# Exploring a minibinder's interface with SoxY

The target is the thiosulfate oxidation carrier protein SoxY from an unclassified Bradyrhizobium.

Target sequence: MTRRQKLSAFLGALGMAVLGRSAVAHADQAAVNLLIGQFADGKTPVVGRVKLGLPPATEEGSAVEVSVSVDVPPGAYVTDVLVVADGNEKPAIVTFHFFPMSVVEATTRIRLAAGEQHVTAVARLNDRSCYAATEKVTVAKTGCV

Starting binder sequence: MSEEDREALEALAAADEYQPARMKLKDGRYLAIVYASDNQYVGPDDPGHPPGIADTEEELERRIAEVRAEIEELRAAQ

Co-folded model of the target and the binder:
Amino acid sequence: MTRRQKLSAFLGALGMAVLGRSAVAHADQAAVNLLIGQFADGKTPVVGRVKLGLPPATEEGSAVEVSVSVDVPPGAYVTDVLVVADGNEKPAIVTFHFFPMSVVEATTRIRLAAGEQHVTAVARLNDRSCYAATEKVTVAKTGCV
Amino acid sequence: MSEEDREALEALAAADEYQPARMKLKDGRYLAIVYASDNQYVGPDDPGHPPGIADTEEELERRIAEVRAEIEELRAAQ
């Protein structure tokens, strides 16, 4: 009884921490890894070919400019780019869809929650191979948008 | 307008925020997309042009403004 109660309380505390606060980075990473894995058909994207442009720090997170470019291999083209942020409650920010003739140089603005964020862009090519880049950004304050 | 375009436009009008994305094509032309989450809209078809295609940056910005106006008109009607 005593050992069972200690075990239950320990596991419960671990579960609460994972769901809410200090373990959020692990849960956020697991959610991000799942999103990326689903996008990449269960494969791990290769680091490289993608340039992800973000400021290293910003005072407001309501409309952070992001740029994405992809160095495309000869004879291939980008079909999609997934953008995720591990510090947002909903880490899947956007999936851009492209035409075969597109040059992948995209600029837009995204909302990022306050704190340290890792933003990952994953490019998928027409042969379904995936490439990625990750950048850190520190956001002092979430905007009101 | 296609069913897909109508659904995307309605989703954009219902979203808290939407953003433009600006892209450059291999032939030097531009592509404007307005999006919210996974919903994208590039505007109505033009004869002889794929939707969202612009020959210059000035035209690109005009196309973005037209899509935004379309979204805001729909928001006002809700």

All structures and binding effects described here are computed rather than measured.

## The binder's first strand

Problem: What happens when the binder's first strand takes the swap R to L at position 22?

Solution: Predicted binding is weaker. R22 forms a backbone hydrogen bond with target T107, whereas the leucine candidate cannot be placed reliably on the target. Leucine could make the same bond, so this contact does not explain the loss. The starting sequence remains the working design.

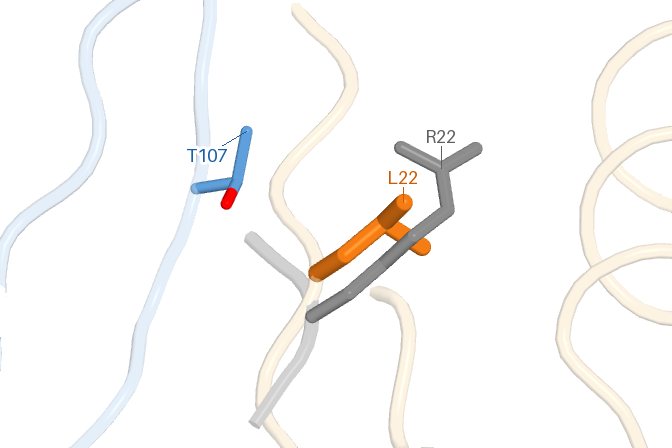
R to L at position 22 beside target T107, with the old side chain gray, the new one orange and the target blue. In every panel, a dashed line is a polar contact in that particular model; the discussion ignores those that don't recur across predictions.

Problem: How does Q to I at position 19, on the same strand, fare?

Solution: Predicted affinity is about unchanged, and the swap is not kept. Either side chain rests against target R109. The binder shifts, gaining contacts from Q40 and V42 around target V94 and T95 while A21 and Y35 leave target F96, changes that may offset each other.

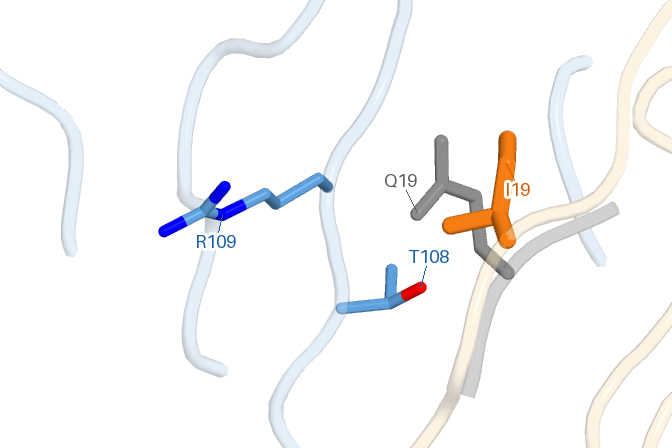
Q to I at position 19, with target T108 and R109.

Problem: What does K to H at position 24 do?

Solution: It brings a large predicted gain and enters the working design. Histidine keeps lysine's backbone bond to target V103, and also packs against that valine and hydrogen bonds to target E105. Its compact, polar ring may suit these mixed neighbors. The binder also shifts: L25 meets target F99, Q40 bonds to the backbone of target T95 and Y41 meets target H97, while A21 and Y35 leave target F96. The benefit may owe much to this resettling.

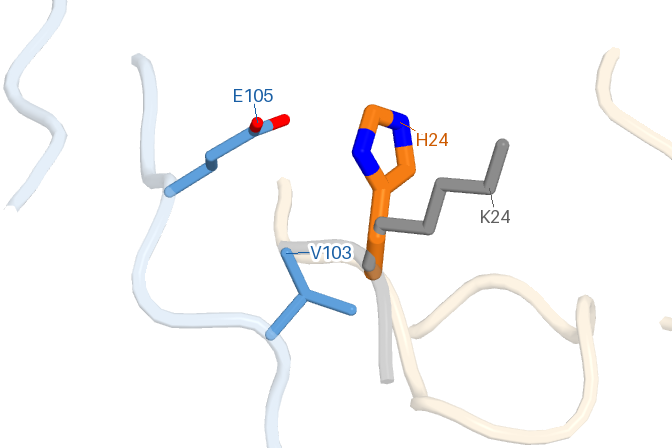
K to H at position 24, with target V103 and E105.

## The first strand and the loop beside target H97

Problem: What follows from R to Y at position 22 with V to Q at loop position 42?

Solution: Computed binding goes down, and neither swap stays. Y22 preserves the backbone bond to target T107. V42 lies against target V94 and F96 and pairs with the backbone of T95 and H97, but Q42 only grazes H97. Several contacts elsewhere also go. A polar side chain probably suits this hydrophobic patch poorly, though either swap could contribute.

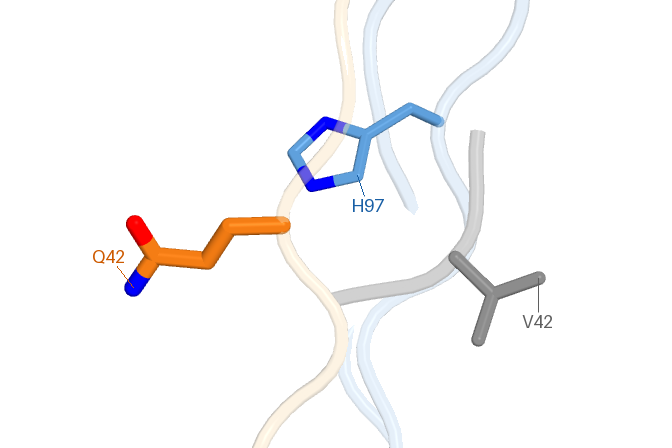
V to Q at position 42 near target H97, with the old binder overlaid on the new pose.

Problem: What about H to T at position 24 plus Y to Q at loop position 41?

Solution: Predicted affinity decreases, so the pair is dropped. T24 retains the backbone bond and packing at target V103 but lacks the bond to E105. Y41 packs and hydrogen bonds with target H97, while Q41 merely brushes T95. The loss of either ring could be responsible.

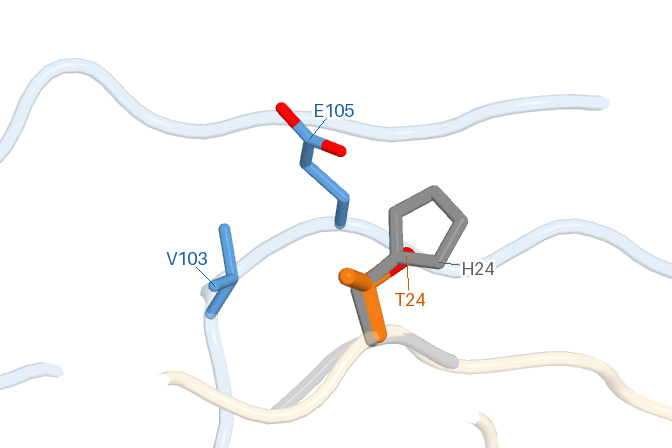
H to T at position 24, with target V103 and E105.

Problem: How does the first strand respond to Q to H at position 19?

Solution: The swap is predicted to be very damaging, and Q19 stays. Histidine still touches target R109 and adds packing on A63 and a backbone hydrogen bond to T108. However, binder H24 loses its bond to target E105, and binder Q40 its backbone bond to target T95. Accommodating the ring may disturb the wider interface.

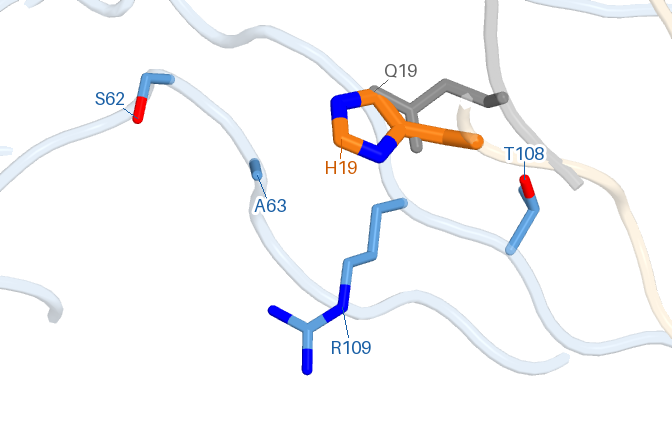
Q to H at position 19, with target S62, A63, T108 and R109.

## The second strand and surrounding loops

Problem: What comes of Y to L at position 35, on the second strand, with N to D at loop position 39?

Solution: A large predicted loss rules this candidate out. Y35 leans on target V94 and hydrogen bonds to T108, while leucine, shorter and without a hydroxyl, makes no lasting contact. Position 39 goes from no stable contact to skimming target I93 and V94. Losing the tyrosine is a plausible cause, but its effect is not isolated.

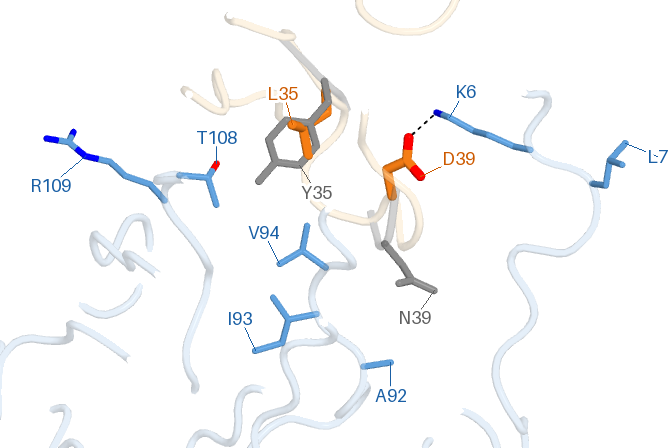
Y to L at position 35 and N to D at position 39, with target residues including I93, V94 and T108.

Problem: What if D to N at loop position 16 accompanies Y to E at position 35?

Solution: Predicted binding is far weaker, and both are discarded. No dependable binding arrangement emerges. D16 has no regular target contact to lose, so suspicion falls on replacing the aromatic ring beside hydrophobic target V94 with a charge.

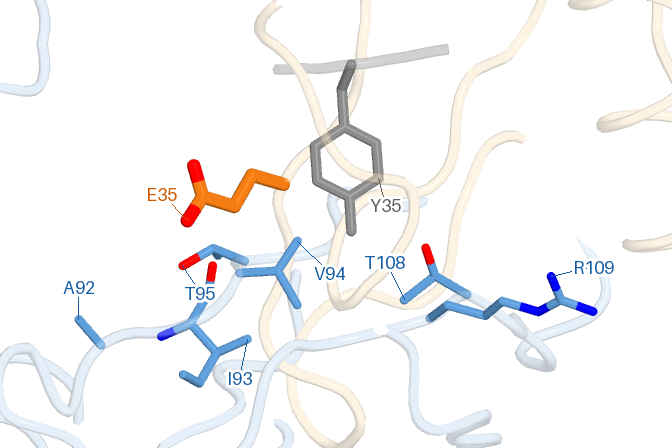
Y to E at position 35, overlaid on the earlier design's pose, with target residues including V94 and T108.

Problem: How do E to K at position 17, Q to G at 19, L to I at 25 and N to R at 39 act together?

Solution: Computed binding goes down sharply, the binder's placement becomes uncertain, and none is kept. In the working design, loop residue E17 forms a salt bridge with target R111, which lysine cannot replace. On the first strand, Q19 touches target R109 and L25 touches target F99 and M101, while binder N39 has no consistent partner. Charge reversal, glycine's flexibility and altered packing could all contribute.

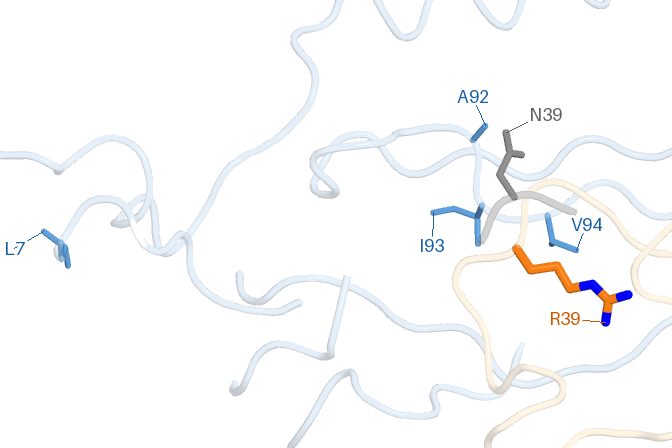
N to R at position 39, with target L7, A92, I93 and V94.

## The interface loops and the scaffold behind them

Problem: What results from D to A at position 38, P to L at 50, G to L at 52 and L to V at 60?

Solution: Predicted affinity increases, and all four join the working design. Position 38 is in a loop, 50 and 52 are in the third strand, and 60 is in the second helix. None holds a steady target contact before or after, so contacts do not explain the gain. Binder H24 even loses its bond to target E105, suggesting that bond is dispensable.

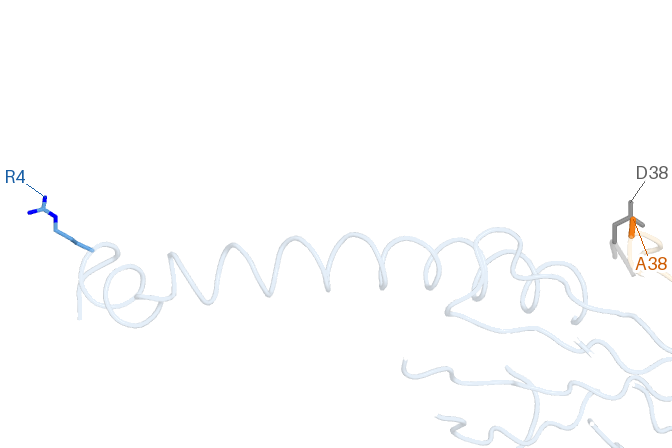
D to A at position 38, with target R4.

Problem: What is the effect of the loop swaps G to A at position 43 and D to R at position 46?

Solution: The pair is predicted to be advantageous and is carried forward. A43 settles against target H97, which glycine hardly reaches, while R46 gives up aspartate's packing and hydrogen bond there. Binder Y35 takes over from V42 against target V94, and binder Q40 reaches target I93. The added methyl may improve the loop's fit, though credit cannot be divided between the swaps.

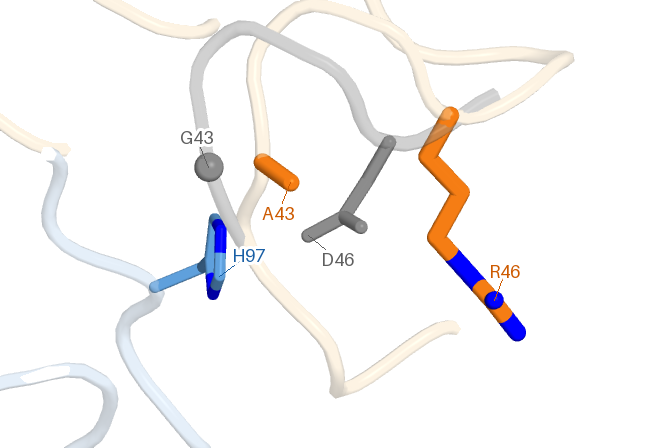
G to A at position 43 and D to R at position 46, with target H97.

Problem: How does this loop take Q to W at position 40?

Solution: There is a predicted loss, so Q40 remains. Glutamine hydrogen bonds to the backbone of target A92 and rests on I93. Tryptophan keeps the backbone pairing with target T95 and lies against A92, V94 and T95, but forfeits the A92 bond, and binder Y35 leaves target V94. Extra bulk apparently cannot replace a well-placed amide.

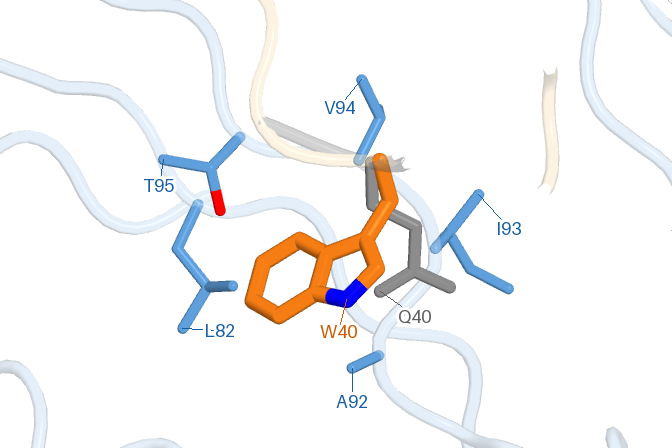
Q to W at position 40, with target L82 and A92 through T95.

## Along the target's strands and the M101 loop

Problem: Where does A to W at position 21, on the first strand, lead when paired with Y to N at position 35?

Solution: Predicted affinity decreases greatly, and the candidate is set aside with no trustworthy model of its complex. A21 sits just within reach of target F96, T107 and T108, where tryptophan may be too large. Asparagine is probably too short to reproduce Y35's contacts with target V94 and T108.

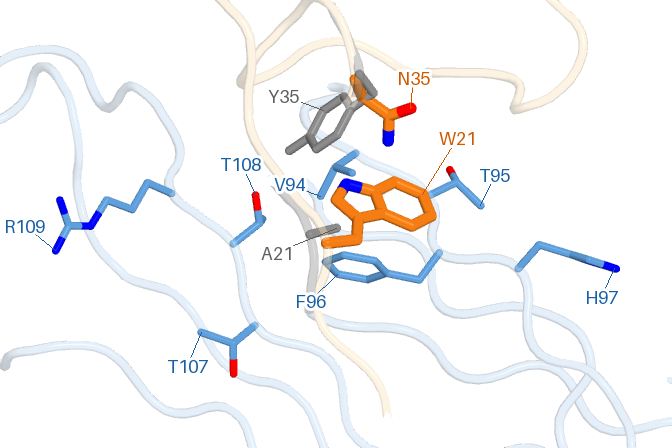
A to W at position 21 and Y to N at position 35, overlaid on the earlier design's pose, with target residues including V94, F96 and T108.

Problem: What does D to G at loop position 27 change?

Solution: Computed binding goes down, and D27 is retained. Its faint contact with target M101 disappears and binder Y35 slips off target V94, although binder H24 regains its bond to target E105. Glycine may leave the loop too flexible.

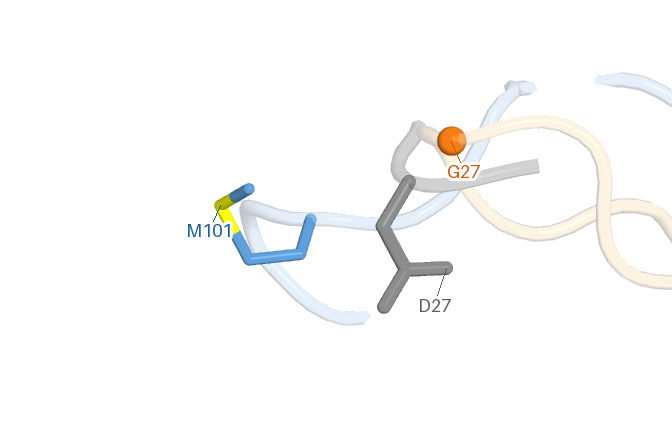
D to G at position 27, with target M101.

Problem: What happens with M to R at position 23, on the first strand?

Solution: The swap is predicted to be tolerated, with no clear change, and is not adopted. Methionine nestles against target F96 and A106. Arginine lies against target F98 and A106 and hydrogen bonds to S102 and the backbone of H97. Its hydrocarbon stem seems to stand in for methionine while its charged tip finds polar partners.

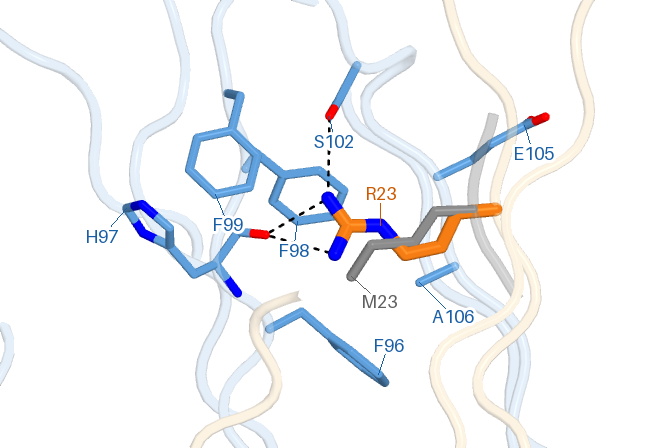
M to R at position 23, with target residues including F96, H97, F98, S102 and A106.

## Loop positions 40 and 49

Problem: How does Q to F at position 40 compare with the working design?

Solution: Predicted binding is weaker, and the swap is dropped. Phenylalanine touches target L82, A92 and T95 and preserves the T95 backbone pairing, but its ring cannot make glutamine's hydrogen bond to A92. Binder V42 moves from target F96 to V94, which binder Y35 leaves. As with tryptophan, an aromatic group seems to unsettle its neighbors.

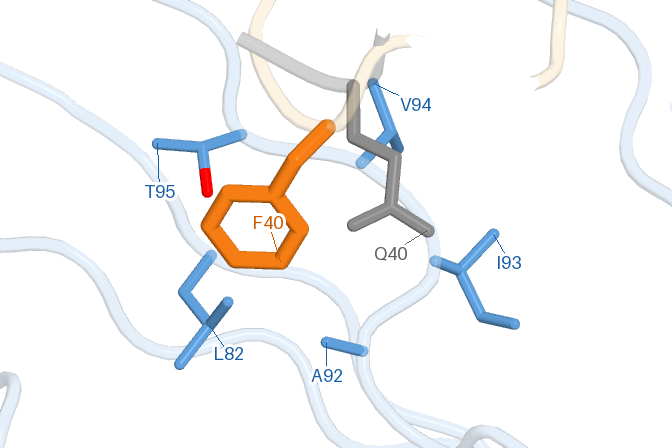
Q to F at position 40, with target L82 and A92 through T95.

Problem: What comes of H to S at position 49?

Solution: Computed binding goes up, and the swap is kept. Neither side chain has a persistent target contact, but binder L31 now meets target F99. The smaller residue may help indirectly, by letting the binder settle differently.

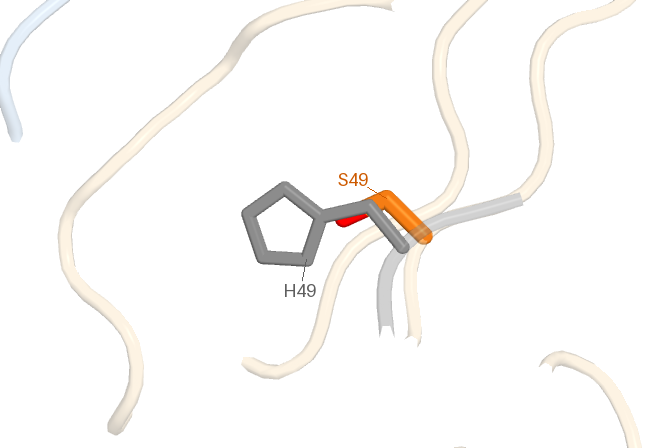
H to S at position 49, with no target residue near enough to draw.

## The whole interface

This last candidate is the best overall, with far stronger predicted binding than the start. It carries H24, A38, A43, R46, S49, L50, L52 and V60.

Final binder sequence: MSEEDREALEALAAADEYQPARMHLKDGRYLAIVYASANQYVAPDRPGSLPLIADTEEEVERRIAEVRAEIEELRAAQ

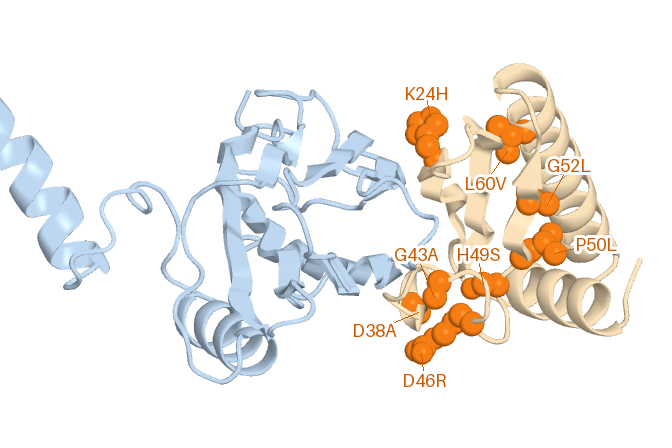
The final complex, with the target pale blue, the binder pale orange and side chains that differ from the start as orange spheres.

The predictions favor a binder that pairs with SoxY's backbone along two stretches. Binder R22, H24 and K26 bond to target T107, V103 and M101, while binder Q40 and V42 follow target T95 and H97. Histidine at 24 gives the clearest single predicted gain, and glutamine at 40 is preferred to large aromatics.

Around these bonds, the favored design supplies nonpolar surfaces: M23 for target F98 and A106, V42 for target F96, Y41 and A43 for target H97, and L25, L31 and P44 for target F99. Y35 offers a ring to target V94 and a hydrogen bond to T108, and E17 complements the charge of target R111. The preferences at 17, 25, 35, 41, 42 and 43 rest on combined swaps, and 26, 31 and 44 are untested. Position 23 also accepts arginine, and changes away from the contacts, such as serine at 49, can help.

The predictions argue against leucine at 22, glycine at 27 and histidine at 19, where glutamine or isoleucine serves. More tentatively, they discourage replacing Y35, making 42 polar or crowding 21.